Substitutions in a minibinder against a tail fiber assembly protein

The target is a bacterial tail fiber assembly protein, or possibly one domain of it.

Target sequence: MTIKFSVKTQAFYDDNTDAIPDDAAVVTHEQHISLISGMNDGERRVYIGTDGELTLSDSKPSQWHTWDSDTNEWVISADAQIKLADDEKSRLTQEANDYINSKQWPGKAAMGRLKDTEKSLYNIWLDYLDSIEAVDVSTAPDIKWPKQPDM

The starting binder is a 72-residue helical miniprotein: SEEERMYRRFLELLEEHRDRFRELLRELAERGESPEAVRKELFREAREIADEGEALFFTDYFMFQYRLYRRQ

Predicted structure:
Amino acid sequence: MTIKFSVKTQAFYDDNTDAIPDDAAVVTHEQHISLISGMNDGERRVYIGTDGELTLSDSKPSQWHTWDSDTNEWVISADAQIKLADDEKSRLTQEANDYINSKQWPGKAAMGRLKDTEKSLYNIWLDYLDSIEAVDVSTAPDIKWPKQPDM
Amino acid sequence: SEEERMYRRFLELLEEHRDRFRELLRELAERGESPEAVRKELFREAREIADEGEALFFTDYFMFQYRLYRRQ
Repeated sequence: MTIKFSVKTQAFYDDNTDAIPDDAAVVTHEQHISLISGMNDGERRVYIGTDGELTLSDSKPSQWHTWDSDTNEWVISADAQIKLADDEKSRLTQEANDYINSKQWPGKAAMGRLKDTEKSLYNIWLDYLDSIEAVDVSTAPDIKWPKQPDM
Repeated sequence: SEEERMYRRFLELLEEHRDRFRELLRELAERGESPEAVRKELFREAREIADEGEALFFTDYFMFQYRLYRRQ
């Protein structure tokens, strides 16, 4: 009986397995044991190294990562990049609103107490907020974030 | 070596019992059992035919197959 391993499916197969992947290659006893031993401390993938040998990846760095079999690397997933971009959008919005409120500009505007210079600055920060809202997070990671005004 | 003897034993267990454990794995996957529950059930069954070390290695072999079912 021989055991094969498929990089494509990340699984071991014995001789009597239906539908063994066409990339599956025979593994020695030592290779099989070595691969299992190397996986006991984290989630890893097996790939073909530059030397043509079965090689273990580093452990998965975080829940946000997925394995890219074209580059043999852990990468942050497309969905995770959108989520992270949405979190950044919310953070920038909150930071801008906190700054605006720290200057009391909304209350001054309501009471007709804004100086001309304050009105200009408030409009700049409102334009910045509009720019943040317009960001399409679905284009992550290729997002050009608006430049924050000088504080 | 002890590792070579363990591995030969693993191949013997596969030759004799793989169809039984594949069927069990398929049933567990259809019920949507957690990976933890699947490992526990497979190990319990493996302990009926093997010692602790042999059963652990045998169970791990089928846990790779279970991950394939979970992807579907």

The site spans target strands (Ile3, Gln10 to Asp14), a helical face (His29, His32, Ile33, Ile36, Asn40) and loops (Met1, Thr9, Asn16 to Asp18, Arg45). All structures and binding outcomes here are computed, and none has been measured. Each candidate makes one substitution in the running best, initially the starting binder.

Candidate 1. Problem: Does Y61H make the binder bind the target better? Solution: Yes, predicted binding goes up. Tyr61, in binder helix 3, lies against target Phe12 and hydrogen bonds to Asp14. The smaller histidine keeps the Phe12 contact but bonds to target His32 instead, which may be a better-placed partner. Y61H is carried forward.

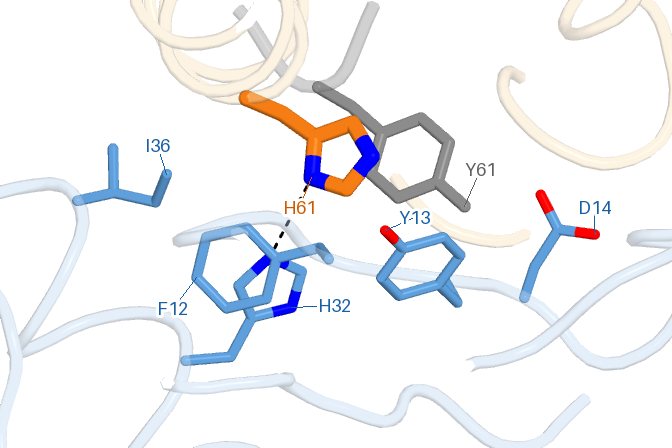
Y61H near target Phe12, Asp14 and His32, with the old side chain gray, the new one orange and target residues blue. Each close-up shows one of several predicted models, with close polar atoms joined by dashes; the discussion ignores those that don't recur across predictions.

Candidate 2. Problem: Is there any binding penalty from F10K? Solution: Yes, a penalty is predicted. Phe10, in binder helix 1, rests against target His32, whereas lysine finds no lasting partner. Binder Glu3 and Tyr7 also lose touch with target Ile33, suggesting that the ring helps seat this helix. Phe10 stays.

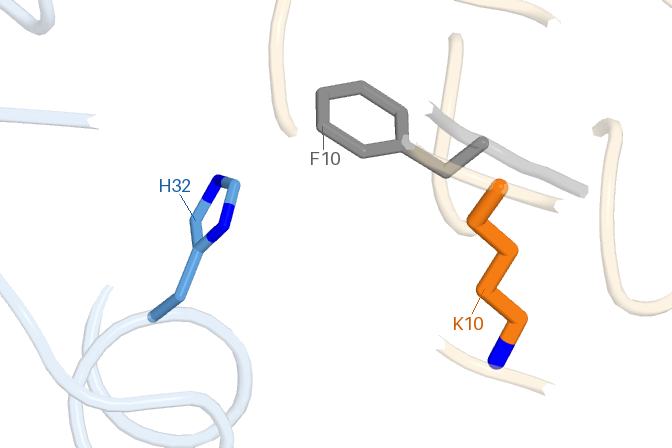
F10K beside target His32.

Candidate 3. Problem: Does F57L leave the target bound more firmly than the running best does? Solution: No, less firmly in the model. Phe57, in binder helix 3, covers target Ile33 and Ile36, while leucine reaches only Ile33. Leucine is also hydrophobic, so its shorter reach is the likelier problem. Phe57 stays.

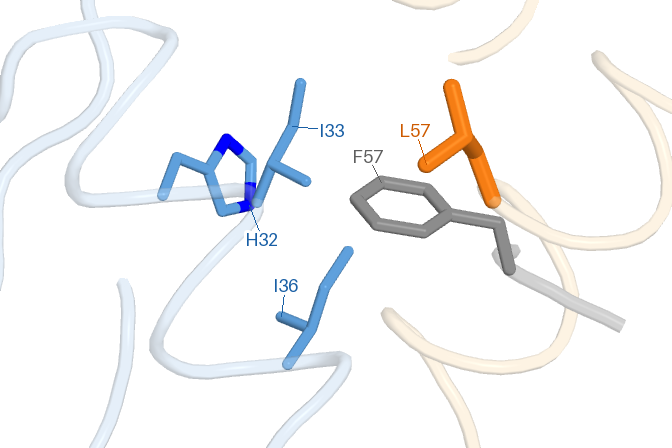
F57L near target His32, Ile33 and Ile36.

Candidate 4. Problem: Does F57K confer improved recognition of the target? Solution: No, predicted recognition is about the same. Like phenylalanine, lysine touches both target Ile33 and Ile36, presumably through its long hydrocarbon stem. Set beside the leucine result, this suggests that reach matters more than aromaticity. The running best is unchanged.

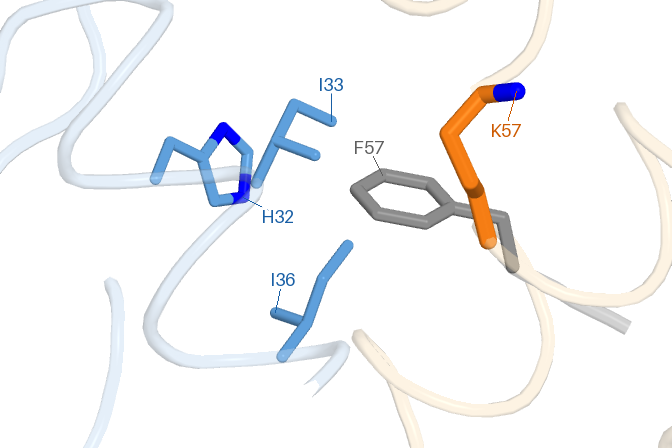
F57K near target His32, Ile33 and Ile36.

Candidate 5. Problem: Does L68A make the binder bind better? Solution: Yes, computed binding goes up. Leu68, in binder helix 3, sits against target Thr9 and Ala11, which alanine only grazes. Elsewhere, binder Arg18 gains a salt bridge to target Asp15, and binder Gln65 loses a backbone hydrogen bond. The contacts give no clear explanation, though less bulk may let the helix settle. L68A is carried forward.

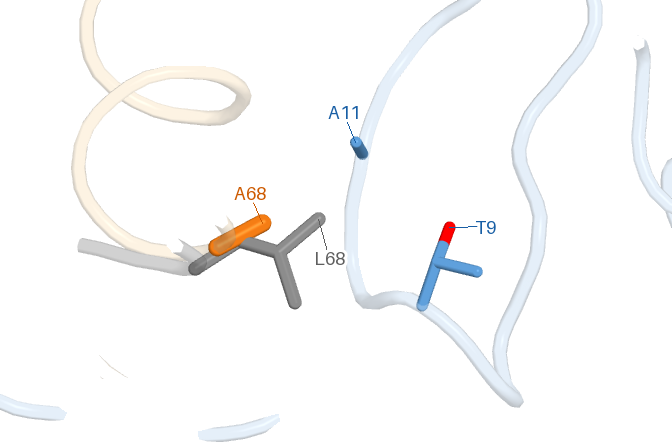
L68A beside target Thr9 and Ala11.

Candidate 6. Problem: Does Y7F carry a binding penalty? Solution: Yes, the model predicts one. Tyr7, in binder helix 1, contacts target His29, His32 and Ile33 and hydrogen bonds to His32. Phenylalanine lacks the hydroxyl and keeps only the His29 contact, so that bond probably holds the ring in place. Tyr7 stays.

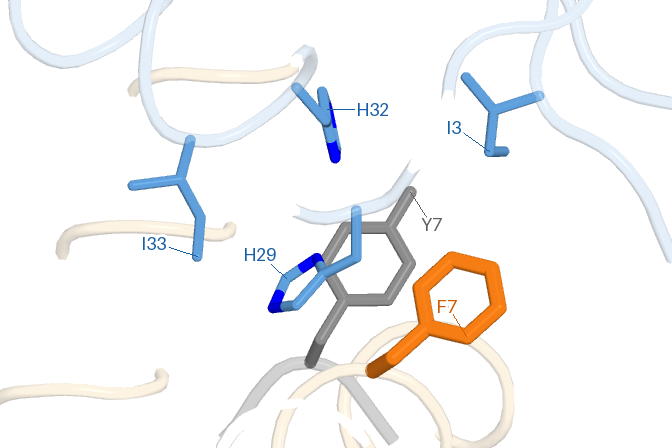
Y7F near target His29, His32 and Ile33.

Candidate 7. Problem: With F64T, is the target held more firmly than by the running best? Solution: Yes, more firmly by prediction. Phe64, in binder helix 3, touches target Phe5, Phe12, Leu35, Ile36 and Met39. Threonine covers just Ala11 and Phe12 but hydrogen bonds to the Phe12 backbone. Satisfying a polar group on this strand may be worth more than broad hydrophobic contact. Binder Arg22 also trades its salt bridge from target Asp14 to Asp18. F64T is carried forward.

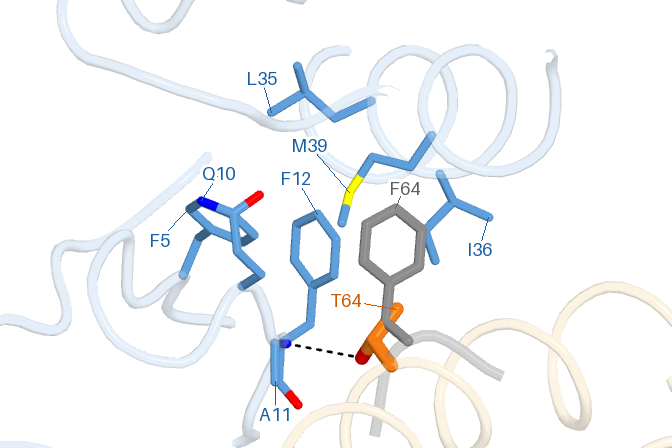
F64T among target Phe5, Ala11, Phe12, Leu35, Ile36 and Met39.

Candidate 8. Problem: Does E15I improve recognition of the target? Solution: No, modelled recognition is essentially unaffected. Glu15, in binder helix 1, touches target Met1 and hydrogen bonds to Asn16. Isoleucine keeps only the Met1 contact, and the salt bridges from binder Arg22 and Arg26 to target Asp18 disappear. These polar links seem to contribute little. Glu15 stays.

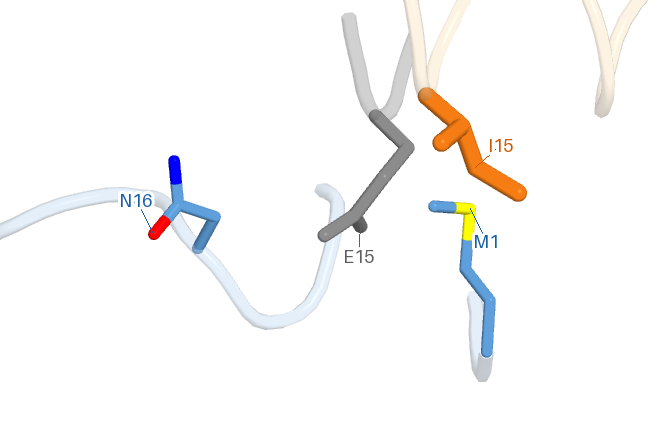
E15I near target Met1 and Asn16.

Candidate 9. Problem: Does L11F give better binding? Solution: No, predicted binding stays about the same. Leu11, in binder helix 1, meets target Ile3, and phenylalanine extends to Met1 as well. The extra contact may count for little because chain ends tend to be mobile. Leu11 stays.

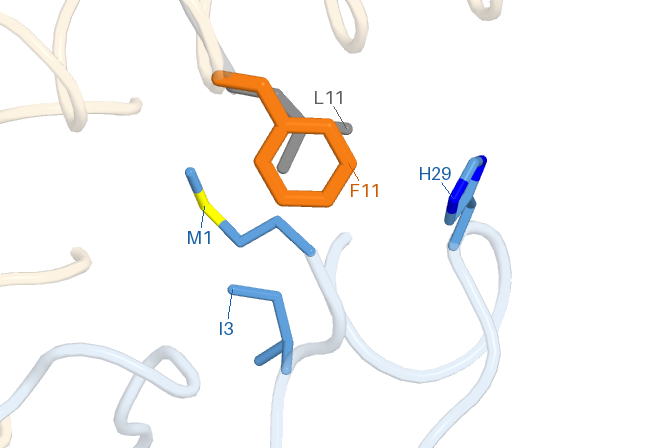
L11F near target Met1, Ile3 and His29.

Candidate 10. Problem: Is there a binding penalty from R39Y? Solution: None is predicted, and no bonus either. Arg39, in binder helix 2, merely brushes target Asn40, and tyrosine makes no persistent contact. The position appears too peripheral to matter much. Arg39 stays.

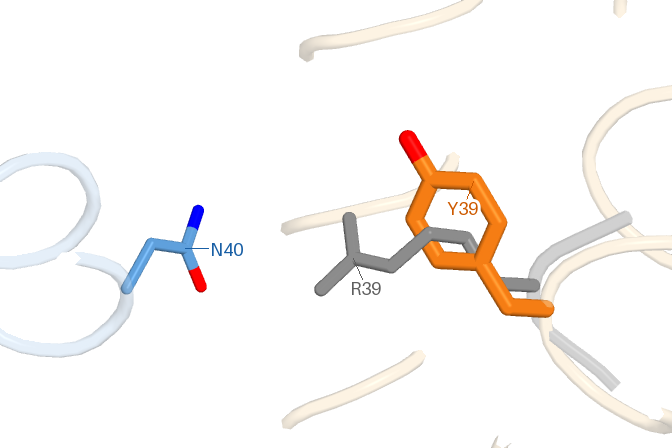
R39Y near target Asn40.

Candidate 11. Problem: Does T64M tighten the hold on the target relative to the running best? Solution: No, the predicted hold is less firm. Methionine keeps threonine's contacts with target Ala11 and Phe12 and adds Met39, but loses the hydrogen bond to the Phe12 backbone. Both larger, nonpolar residues tried here fare worse than threonine, pointing to its hydroxyl, its compactness or both. Thr64 stays.

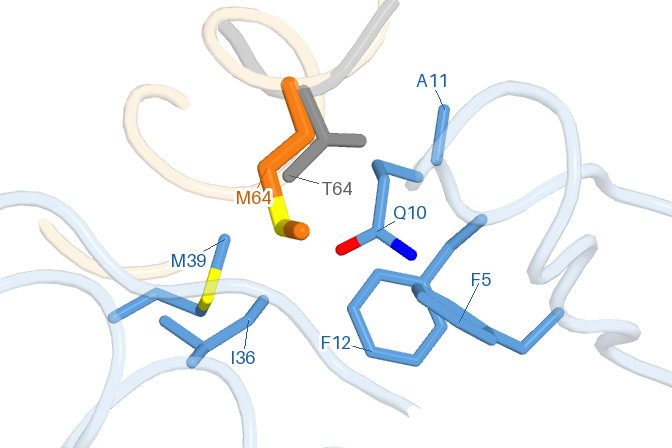
T64M near target Ala11, Phe12 and Met39.

Candidate 12. Problem: Does A68G confer improved recognition? Solution: No, computed recognition hardly changes. In the running best, Ala68 rests on target Thr9, which glycine only skims. With leucine worse than alanine, the inference is that avoiding bulk matters more than this contact. Ala68 stays.

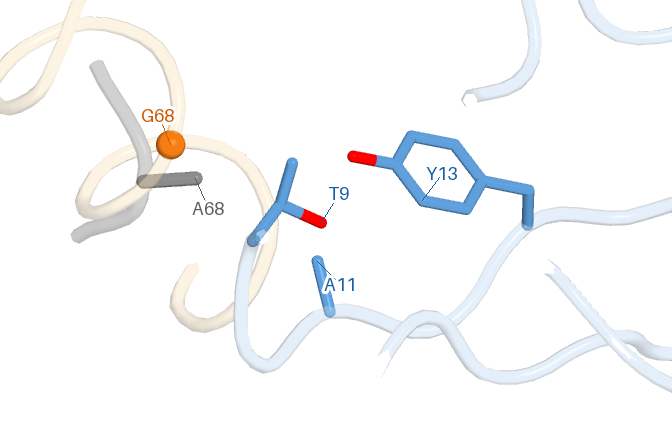
A68G near target Thr9, Ala11 and Tyr13.

Candidate 13. Problem: Does D60Q make the binder bind better? Solution: No, binding is expected to stay about level. Asp60, in binder helix 3, touches target Ile36 and hydrogen bonds to Asn40. Glutamine keeps only the Ile36 contact, while binder Arg39 and Arg67 gain salt bridges to target Asp41. The changes may offset each other, or all be minor. Asp60 stays.

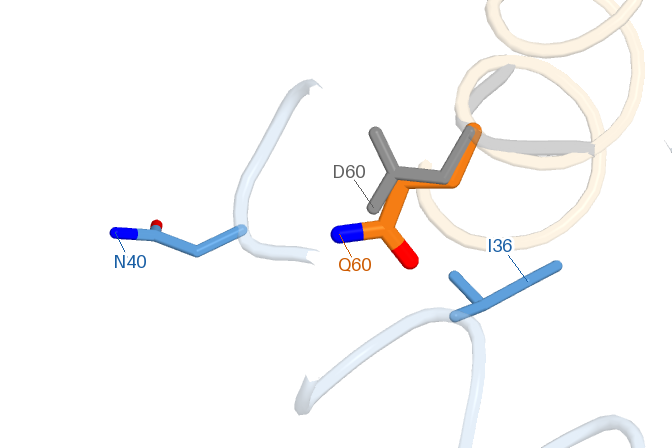
D60Q beside target Ile36 and Asn40.

Candidate 14. Problem: Does R22D bring a binding penalty? Solution: The model shows neither penalty nor bonus. Arg22, in binder helix 1, touches target Thr17 and forms a salt bridge and a backbone hydrogen bond with Asp18. Aspartate loses them all, while binder Arg18 gains a bond to Thr17. Charge pairing at this loop may be worth little because water competes for it. Arg22 stays.

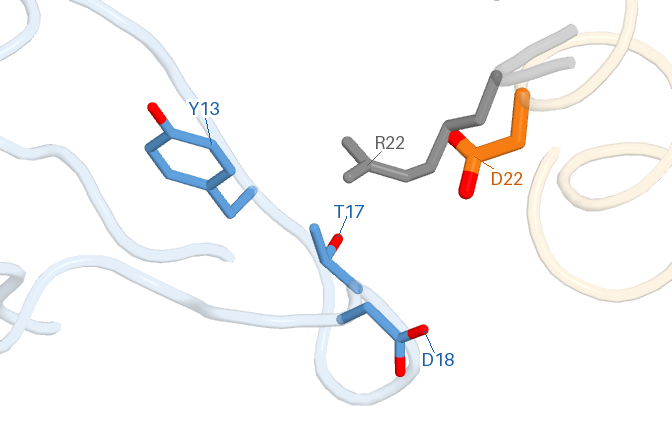
R22D near target Thr17 and Asp18.

Candidate 15. Problem: Does E15L leave the target bound more firmly than the running best does? Solution: No, about as firmly in the prediction. Leucine retains glutamate's contact with target Met1 but drops the Asn16 hydrogen bond, and nearby salt bridges rearrange. As with isoleucine, added hydrophobicity seems to earn nothing here. Glu15 stays.

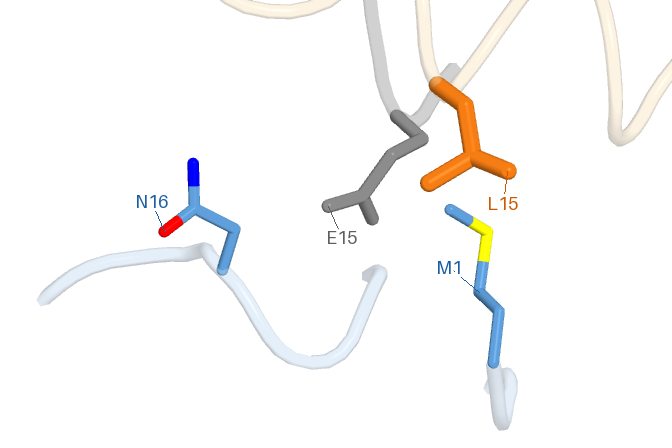
E15L near target Met1 and Asn16.

Candidate 16. Problem: Does E15S improve recognition of the target? Solution: No, predicted recognition is much the same. The short serine loses the bond to target Asn16 and scarcely reaches Met1. Acidic, hydrophobic and small polar side chains all fare alike, so position 15 appears permissive. Glu15 stays.

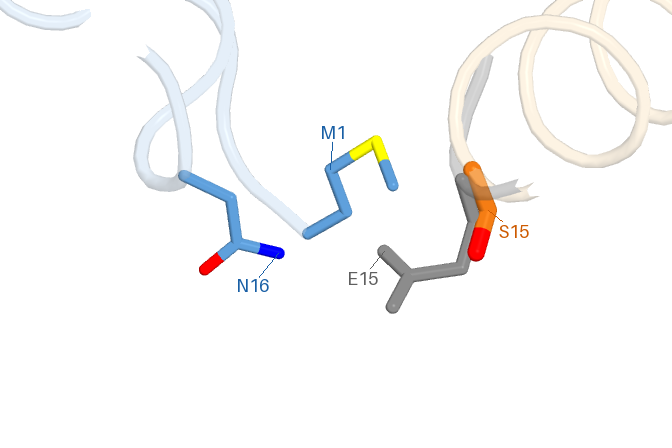
E15S near target Met1 and Asn16.

The best design overall is Y61H/F64T/L68A, which has a confidently modelled interface and is predicted to bind far better than the start.

Final sequence: SEEERMYRRFLELLEEHRDRFRELLRELAERGESPEAVRKELFREAREIADEGEALFFTDHFMTQYRAYRRQ

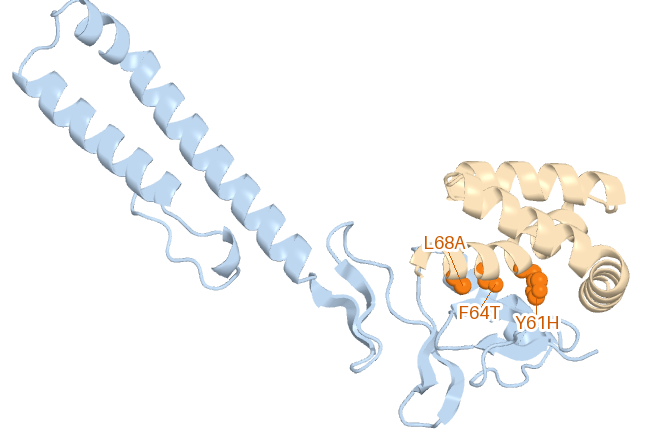
The final complex, with the target pale blue, the binder pale orange and side chains that differ from the start as orange spheres.

The predictions favor an interface carried by binder helices 1 and 3. At the target's helical face, they favor tyrosine at binder position 7 to hydrogen bond with His32, phenylalanine at 10 to rest against it, and histidine at 61 to bond with it while touching Phe12. Position 57 appears to need enough reach to cover both Ile33 and Ile36. Along the target strand, they favor a compact hydrogen-bonding residue at 64, such as threonine, and alanine or glycine at 68.

They argue against removing the hydroxyl at 7, lysine at 10, leucine at 57, tyrosine at 61, and bulky hydrophobic side chains at 64 or 68. The substitutions tried at 11, 15, 22, 39 and 60 make little predicted difference, so the models favor attention to fit around target His32 and Phe12 over extra contacts at the margins.